The target is L-malyl-CoA/beta-methylmalyl-CoA lyase (citE1) from Haloarcula marismortui.

Target sequence: MTRLCRTFQTAPAAIPNDNSAKFLVSGLTSKGFQAPDWLVPDIEDGTAPSMKDEAVDNIIEHIPDHADDFAGDILPRVEWAYDDANARERGIEQVTRLAEAVGEELDGFVFPKVGRLDDVRDAAGVIADAERDAGLPEGTLEMAIILETAPGRSDLREICQYATDSRLSGLVFGPVDYTAELGGRTLDGERPRWDGLLEALSNETSAADIVAIGGPFDQLFHERAGVTYYNAEGYADQVAYEATIGIDGSWSLHPKQTEQANRIHMPTVEEMERDLHKIESFNEAKREGTGAVVVDGQMVDEATYKNFANTVKTVRAIDETHPAQTEAYYDDDLLARARDVELIFG

Starting nanobody (VHH), numbered sequentially along the chain: QVQLQESGGGLVQPGGSLRLSCAASGYTFDEWEMSWVRQAPGEGREWVSYISSSGGSTYYADSVKGRFTIARDNVKNTLYLLMDSLKSDDTAVYYCARGFTTMYKGTYRWGIDVWGQGTQVTVSS

Structure prediction before any mutation:
């Protein structure tokens, strides 16, 4: 996989505050592990209806000031809905304006509330038209969608198959809107888990070699006896679960969540040491003419080597984009081995 | 690494006054909201007071309104709690706390992410 997205951080592009761009600028200037792989300036649900135009204006004003120093990708979430012509019209205008004004600084767009495959094709067409109108090369701007409607879920496989030769590079789960559309309820304080949907999302996106991103964790804080404090453990548990079932990245609502998700999605020191050892041992045996080796009781051949190589490739991708993160996370010796080892297969 | 270090606690008679201080390090102090939280013996923690990053907005729990004053010095990276007219039920460990706000679906949410070791305040005859 060539698309790094451990974190999908939405940031309201306008808020009712003297500094209306506060969260947008905070996202663009975050350092270390608080820097997301994908920053999503949010015109849609993160911005009040009366402030949508100001949100667009803030993106146009602030992106050029920060894009050169922002290591990740920038994909605004525009308005859209498969069943709302007015939302679609506003989304078309937002994509058109943003592509014209700052399209060279953006990496793509996020479309919420998509419907069946035809609606996804329509959204991609909006981007294509905006590229032409702005004088941008075809394919400059990629697309991610939020899977949060019943029709979208019904076409999940078809949408992922469409992605294999299109600008669609990622699917994101939206549990709140999905639950509401299905008429789901919270009973006895239990929230819907949607584990089956997340498993299907992981499967179909892997088959199409695109990114899968989990839904937001909106229980940001615990309240007890009038004290509100950050729910670090709840978020960590959700992100860990997503990682274990093969979801590529996690939705973040704040740089604190981004820091946790970035760290959890890192290959662990133990994984790196183990996989580097197997790669290095195989490389030595291969130079000596041995076709397969046993390392720590495991046969290493071309297929299993590629699994170990994926760990190194993931670390290298993070290191290329965010060297401050890898240098803080790994010992100097271990990181140097990851940077230097030859990947014969993979 | 964020560190918050409280000082200024002690033993005081009812009706007395104390000034708590909290030295902050490891982050850009003037960009963050701060709070005081207290924990009485055998009780859960109770929020006491809040101050915005600039110091322009302050809020107090009903139990301390009019008696306590929160303040900050963004040059010295220090948070203060000025406590007057102390009562026996103000006896607690007082914690300096950093919090943050976010906006989700049009609603501000806020909470505490880091707190200090605490300083004991005892109000006794």
């Amino acid at each position: 996989m060539t698309r790094l997205c451990r974190t999908f951080q939405t940031a309201p592009a306008a808020i009712p505050n003297d500094n209306s761009a506060k969260f947008l600028v905070s996202g663009l200037t975050s350092k270390g592990f608080q820097a997301p792989d994908w920053l999503v300036p949010d015109i849609e649900d993160g911005t009040a209806p009366s402030m949508k135009d100001e949100a667009v204006d803030n993106i146009i004003e602030h992106i050029p000031d920060h894009a050169d120093d922002f290591a990740g990708d920038i994909l605004p979430r525009v308005e859209w809905a498969y069943d709302d012509a007015n939302a679609r019209e506003r989304g078309i205008e937002q994509v058109t304006r943003l592509a014209e004004a700052v399209g060279e600084e953006l990496d793509g767009f996020v479309f919420p509330k998509v419907g069946r495959l035809d609606d996804v094709r329509d959204a991609a067409g909006v981007i294509a038209d905006a590229e032409r109108d702005a004088g941008l090369p075809e394919g400059t701007l990629e697309m991610a969608i939020i899977l949060e409607t019943a029709p979208g879920r019904s076409d999940l496989r078809e949408i992922c198959q469409y992605a294999t030769d299109s600008r669609l590079s990622g699917l994101v789960f939206g549990p709140v809107d999905y639950t509401a559309e299905l008429g789901g309820r919270t009973l006895d304080g239990e929230r819907p888990r949607w584990d089956g949907l997340l498993e299907a999302l992981s499967n179909e996106t892997s088959a199409a070699d695109i990114v899968a991103i989990g839904g937001p964790f909106d229980q940001l804080f615990h309240e007890r006896a009038g004290v509100t404090y950050y729910n670090a453990e709840g978020y960590a548990d959700q992100v860990a679960y997503e990682a274990t079932i093969g979801i590529d990245g996690s939705w973040s609502l704040h740089p604190k969540q981004t820091e946790q998700a970035n760290r959890i999605h890192m290959p662990t020191v133990e994984e790196m040491e183990r996989d580097l050892h197997k790669i290095e041992s195989f490389n030595e045996a291969k130079r000596e003419g041995t076709g397969a080796v046993v390392v720590d009781g495991q046969m290493v051949d071309e297929a299993t080597y590629k699994n170990f190589a994926n760990t190194v490739k993931t670390v290298r991708a993070i290191d290329e984009t965010h060297p401050a993160q890898t240098e803080a996370y790994y010992d100097d010796d271990l990181l140097a081995r990851a940077r230097d080892v030859e990947l014969i297969f993979g | 690494q964020v560190q918050l270090q409280e000082s200024g606690g002690g033993l005081v008679q009812p009706g007395g006054s104390l000034r708590l201080s909290c030295a902050a390090s490891g982050y850009t102090f003037d960009e963050w909201e701060m709070s005081w939280v207290r924990q009485a013996p055998g009780e859960g923690r109770e929020w006491v007071s809040y101050i915005s990053s600039s110091g322009g907005s302050t809020y107090y729990a009903d139990s301390v309104k009019g008696r306590f004053t929160i303040a900050r010095d963004n040059v010295k990276n220090t948070l203060y709690l000025l406590m007057d007219s102390l009562k026996s039920d103000d006896t607690a460990v007082y914690y300096c706390a950093r919090g943050f706000t976010t906006m989700y679906k049009g609603t501000y949410r806020w909470g505490i992410d880091v707190w200090g070791q605490g300083t004991q305040v005892t109000v006794s005859s």

All structures and effects on binding described here are computed predictions, not measurements.

The first step makes two mutations in the binder's CDR3, M103->Y and I112->M. M103 rests against the target's P12, I15, P16 and F23, while I112 forms backbone-to-backbone hydrogen bonds with the target's T228 and Y230. The pair ranks far higher than the starting design and becomes the baseline, the design on which further mutations are made. Y103 sits in the same hydrophobic patch, where an aromatic ring may fit the prolines and phenylalanine better than a flexible methionine does. M112 keeps the backbone bonds and adds contact with the target's V227. Nearby, binder Y108 gains contacts with target I15 and P16, while binder T102 loses a hydrogen bond to the backbone of target L253. Because the mutations come together, neither can be credited alone.

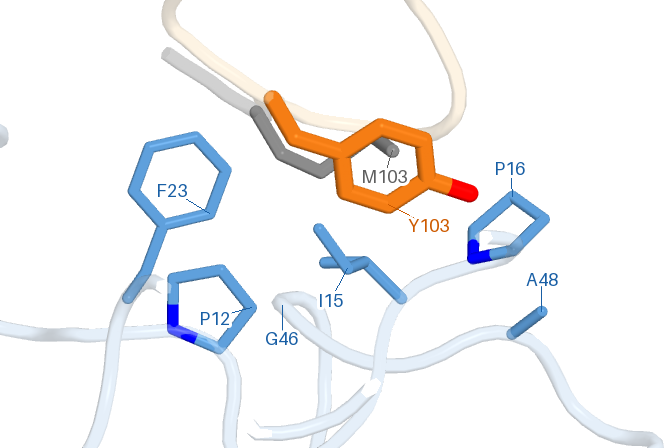
M103->Y, with the old side chain in gray, the new one in orange, and target residues including P12, I15, P16 and F23 in blue. Throughout, dashed lines are the polar contacts of just the one model drawn; the text follows the consensus of the predictions, so the two can differ.

Step 2 tries E31->I in CDR1, where the glutamate has no steady contact with the target. The variant comes out behind in the prediction and is dropped. I31 only grazes the target's K22 and S26, and the binder's Y103 and Y108 lose their packing on target F23 and I15, respectively. A likely reason is that a hydrophobic side chain has little to offer this polar stretch of helix.

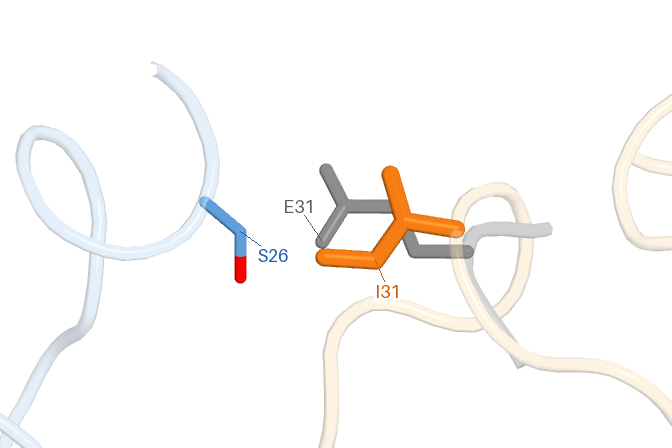
E31->I beside the target's S26.

In step 3 the mutation is R109->V, at a CDR3 arginine that lies against the target's F221. It is predicted to diminish binding, so R109 stays. Valine still reaches F221, and binder Y104 gains contacts with target D218 and L220. However, binder T102 loses its packing on L220 and F221, and the salt bridge from binder E33 to target K22 disappears. The short, branched side chain may change how the loop settles on the target.

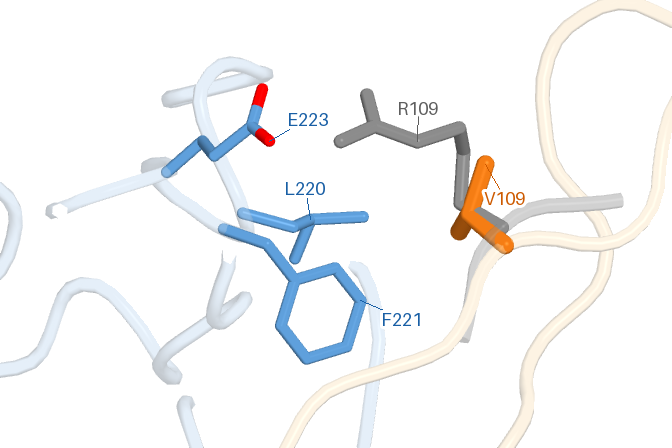
R109->V with the target's L220, F221 and E223.

Step 4 returns to the CDR1 glutamate that lacks a steady partner, this time with E31->R. The design ranks far higher and becomes the baseline. R31 forms a hydrogen bond with the target's T29, although the salt bridge between binder E33 and target K22 is lost. Arginine's length and hydrogen bond donors probably let it reach hydroxyl groups that neither glutamate nor isoleucine bonds with.

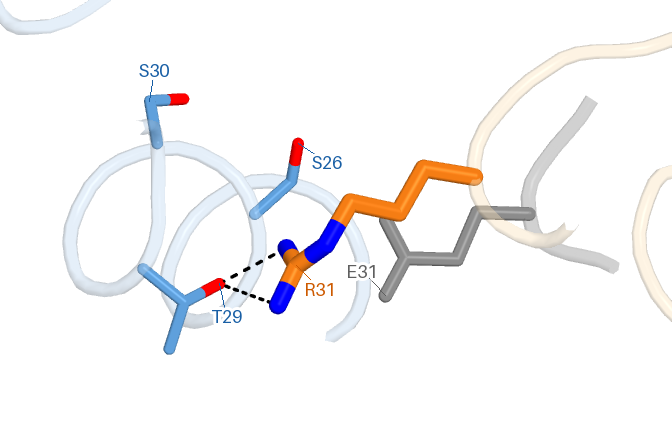
E31->R with the target's S26, T29 and S30.

Step 5 moves to CDR2 with S53->M, replacing a serine that makes no consistent target contact. This variant ranks lower than the baseline and is set aside. M53 just brushes the target's K22, and the binder's framework residue W115 loses contact with target Y229. Methionine presumably adds bulk beside the lysine without offering its charge a partner.

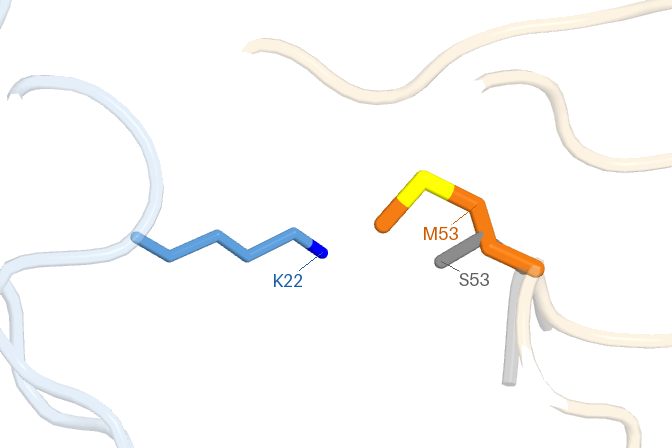
S53->M beside the target's K22.

Step 6 changes the same unengaged serine by S53->A. The prediction is about level, and the baseline keeps S53. Alanine has no steady contact either, though binder W32 now touches target Q34. The serine hydroxyl therefore seems to contribute little.

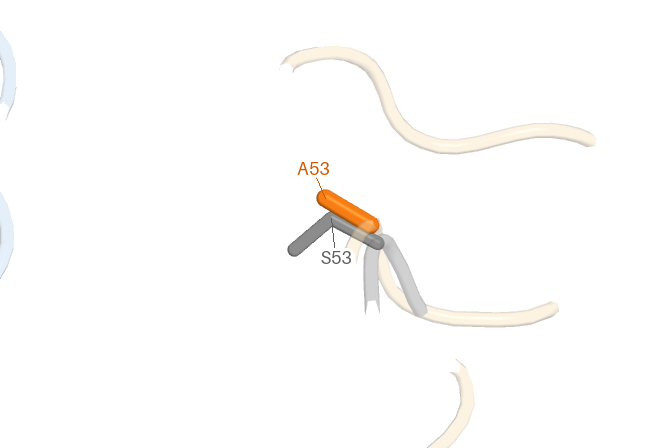
S53->A, with no target residue close enough to be drawn.

Step 7 tries S53->E, again starting from a serine with no lasting contact. It comes out slightly ahead in the prediction and is carried forward. E53 forms a salt bridge with the target's K22. Glutamate has both the reach and the opposite charge to pair with the lysine, which would explain why it fares better than methionine or alanine. Surface salt bridges compete with water, which may be why the gain is small.

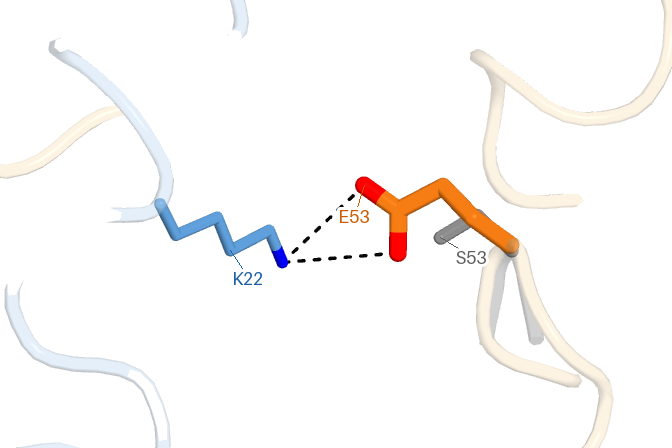
S53->E beside the target's K22.

Step 8 makes W110->T in CDR3, where the tryptophan only skims the target's F221 and T228. The mutation is predicted to diminish binding and is not kept. T110 touches the same residues just as lightly, while binder R31 gains contacts with target T29 and binder E33 regains its salt bridge with target K22. These contacts do not explain the drop. One possibility is that a large aromatic side chain here helps hold the loop in shape.

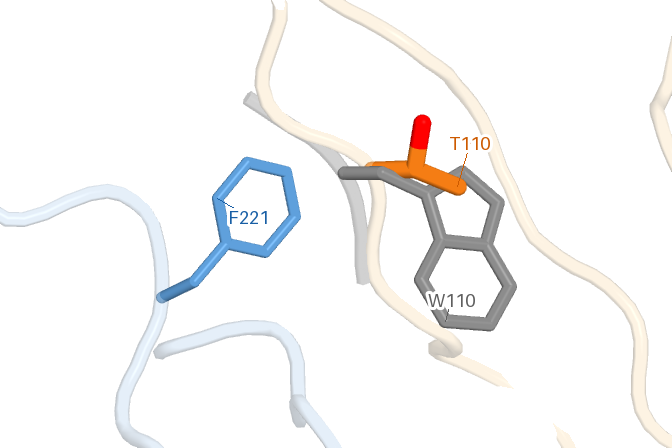
W110->T beside the target's F221.

Step 9 combines F100->N with W110->L. Binder F100 nestles among the target's F221, Y230, H254 and K256, whereas W110 has only its light contact with F221 and T228. The variant ranks far lower, and the baseline stands. The binder can no longer be placed on the target with confidence, so no new contacts can be described. Removing a phenyl ring from a largely aromatic pocket is a plausible cause, but this step cannot separate that from the change at position 110.

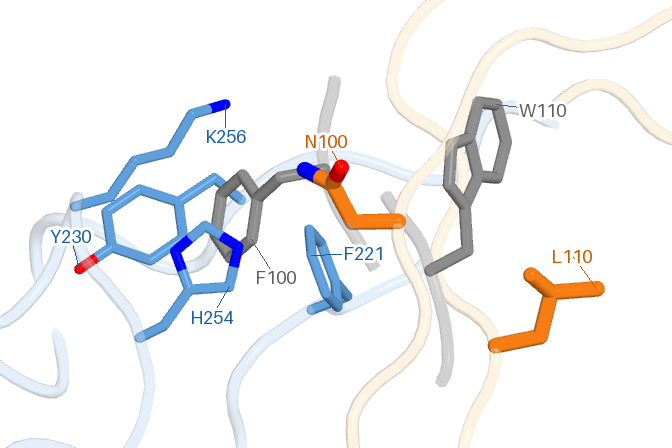
F100->N and W110->L with the target's F221, Y230, H254 and K256.

Step 10 pairs E53->Q with T102->I. In the baseline, E53 has its salt bridge with target K22, and T102 sits against target L220 and H254. The result ranks about the same, and neither mutation is adopted. Q53 holds K22 through a hydrogen bond, I102 extends its packing to target L253, and binder R109 picks up contact with L220. Extra hydrophobic contact may offset the lost charge pair, or both changes may simply matter little.

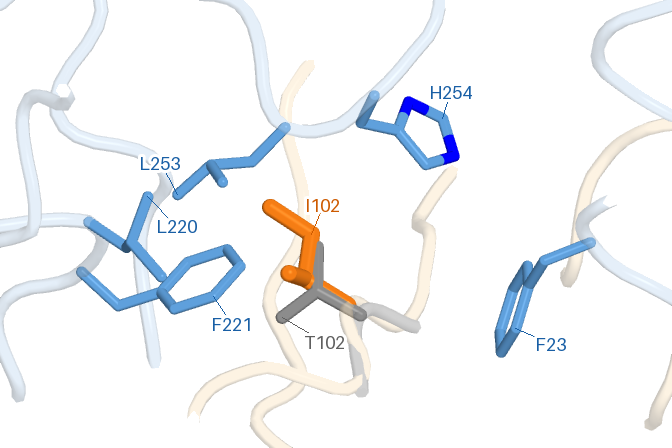
T102->I among the target's F23, L220, F221, L253 and H254.

In step 11 the mutations are T102->V and W110->Y. The threonine lies against the target's L220 and H254, and the tryptophan grazes its F221 and T228. Together they are predicted to boost binding slightly, and both enter the baseline. The new residues have the same partners as the old, so the contacts offer no clear explanation. Valine has threonine's shape with a methyl in place of the hydroxyl, which may suit the neighboring leucine, and tyrosine keeps an aromatic ring at position 110. Either could account for the gain.

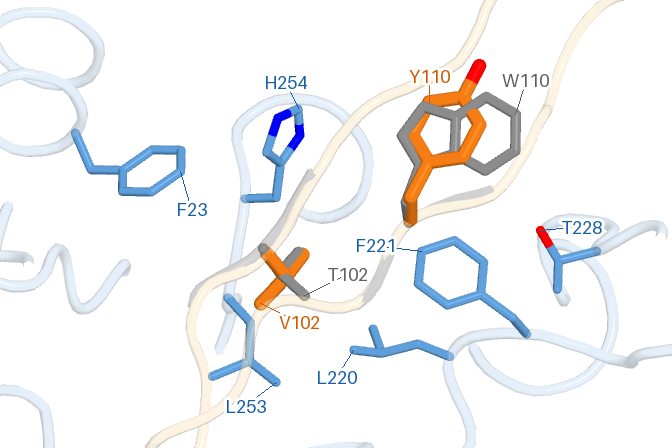
T102->V and W110->Y with target residues including L220, F221, T228 and H254.

Step 12 tries K105->M, at a CDR3 lysine that leans on the target's V176. Predicted binding is essentially unchanged, and K105 stays. Methionine makes only glancing contact with V176, which suggests that neither the lysine's charge nor its closer packing matters much in this baseline.

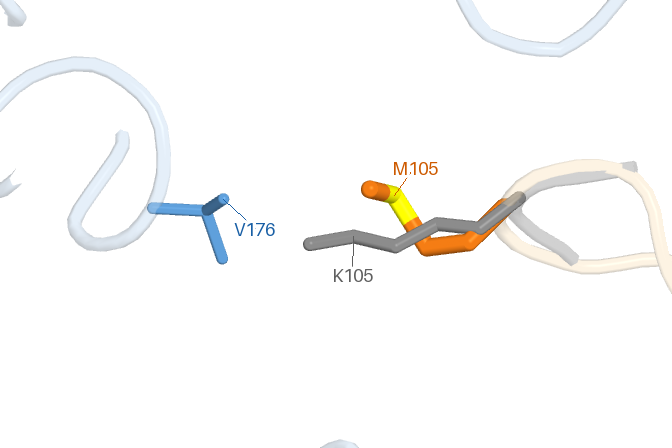
K105->M beside the target's V176.

Step 13 makes K105->M together with F100->D, replacing the lysine next to target V176 and the phenylalanine among target F221, Y230, H254 and K256. The design comes out far behind in the prediction and is discarded. Its position on the target is too uncertain to read contacts from. Since K105->M alone is about neutral, F100->D is the likely cause. Aspartate could in principle pair with K256, but it probably cannot replace the ring's packing, and burying its charge would be costly.

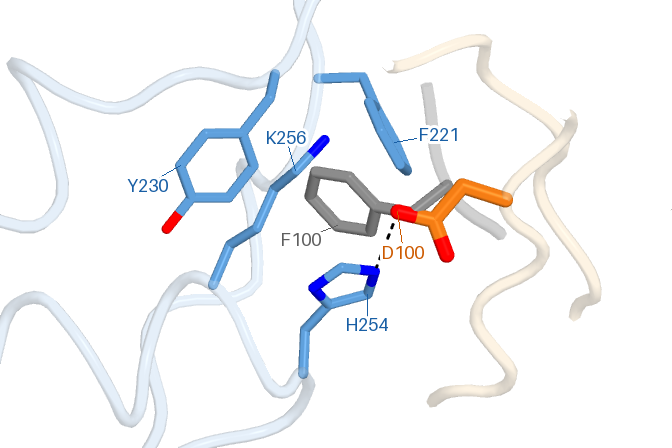
F100->D with the target's F221, Y230, H254 and K256.

Step 14 tests Y104->H, where the binder's tyrosine rests on the target's D218 and L253. The variant ranks level with the baseline, so Y104 is retained. Histidine keeps the same partners, and binder K105 now lies near the like-charged R191 of the target. A smaller aromatic ring appears to be enough to cover this spot.

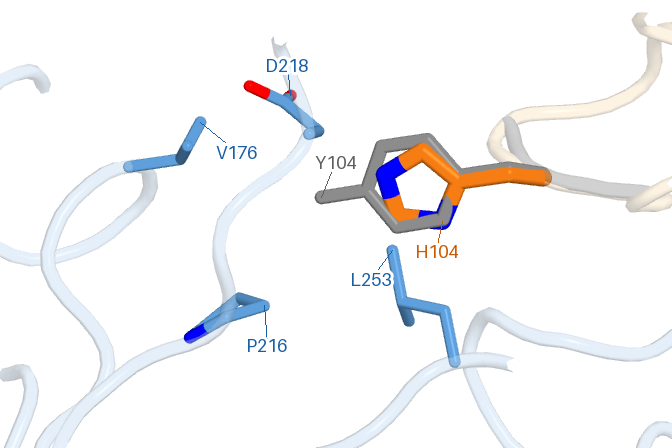
Y104->H with the target's V176, P216, D218 and L253.

The best design overall is the baseline set in step 11, which carries E31->R, S53->E, T102->V, M103->Y, W110->Y and I112->M. It ranks far higher than the starting design, and its interface is predicted with confidence.

Final sequence: QVQLQESGGGLVQPGGSLRLSCAASGYTFDRWEMSWVRQAPGEGREWVSYISESGGSTYYADSVKGRFTIARDNVKNTLYLLMDSLKSDDTAVYYCARGFTVYYKGTYRYGMDVWGQGTQVTVSS

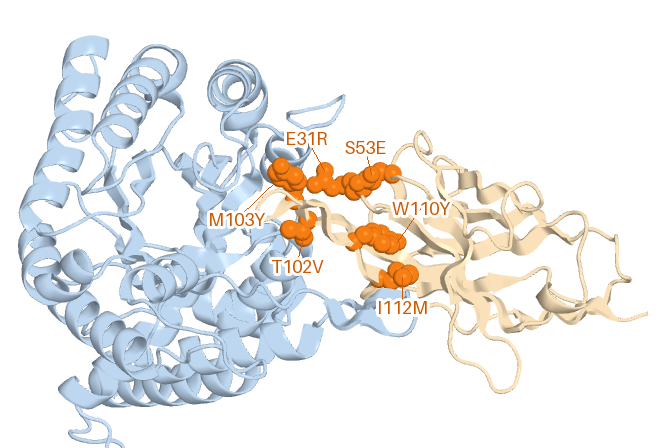
The whole final complex, with the target in pale blue, the binder in pale orange and the side chains that differ from the start as orange spheres.

Against this target, the predictions favor a binder whose CDR3 lays aromatic and hydrophobic side chains across neighboring patches. Phenylalanine at 100 occupies the pocket formed by target F221, Y230, H254 and K256. Tyrosine at 103 covers target P12, I15, P16 and F23 with help from binder Y108, although its large predicted gain is shared with M112. Position 102 takes a branched side chain such as valine against target L220 and H254. Position 104 accepts tyrosine or histidine, and 105 accepts lysine or methionine.

The favored polar contacts come from arginine at 31, which in the final model hydrogen bonds to target S26, T29 and S30, and, more modestly, from glutamate at 53 opposite target K22. That model also retains the backbone pairing of binder residue 112 with target T228 and Y230, the salt bridge from binder D113 to target K256, and the packing of binder W115 on target V227 and Y229, though no step tests their removal. The predictions disfavor small polar or charged residues at 100, bulky hydrophobic residues at 31 and 53, valine in place of R109, and loss of the aromatic ring at 110.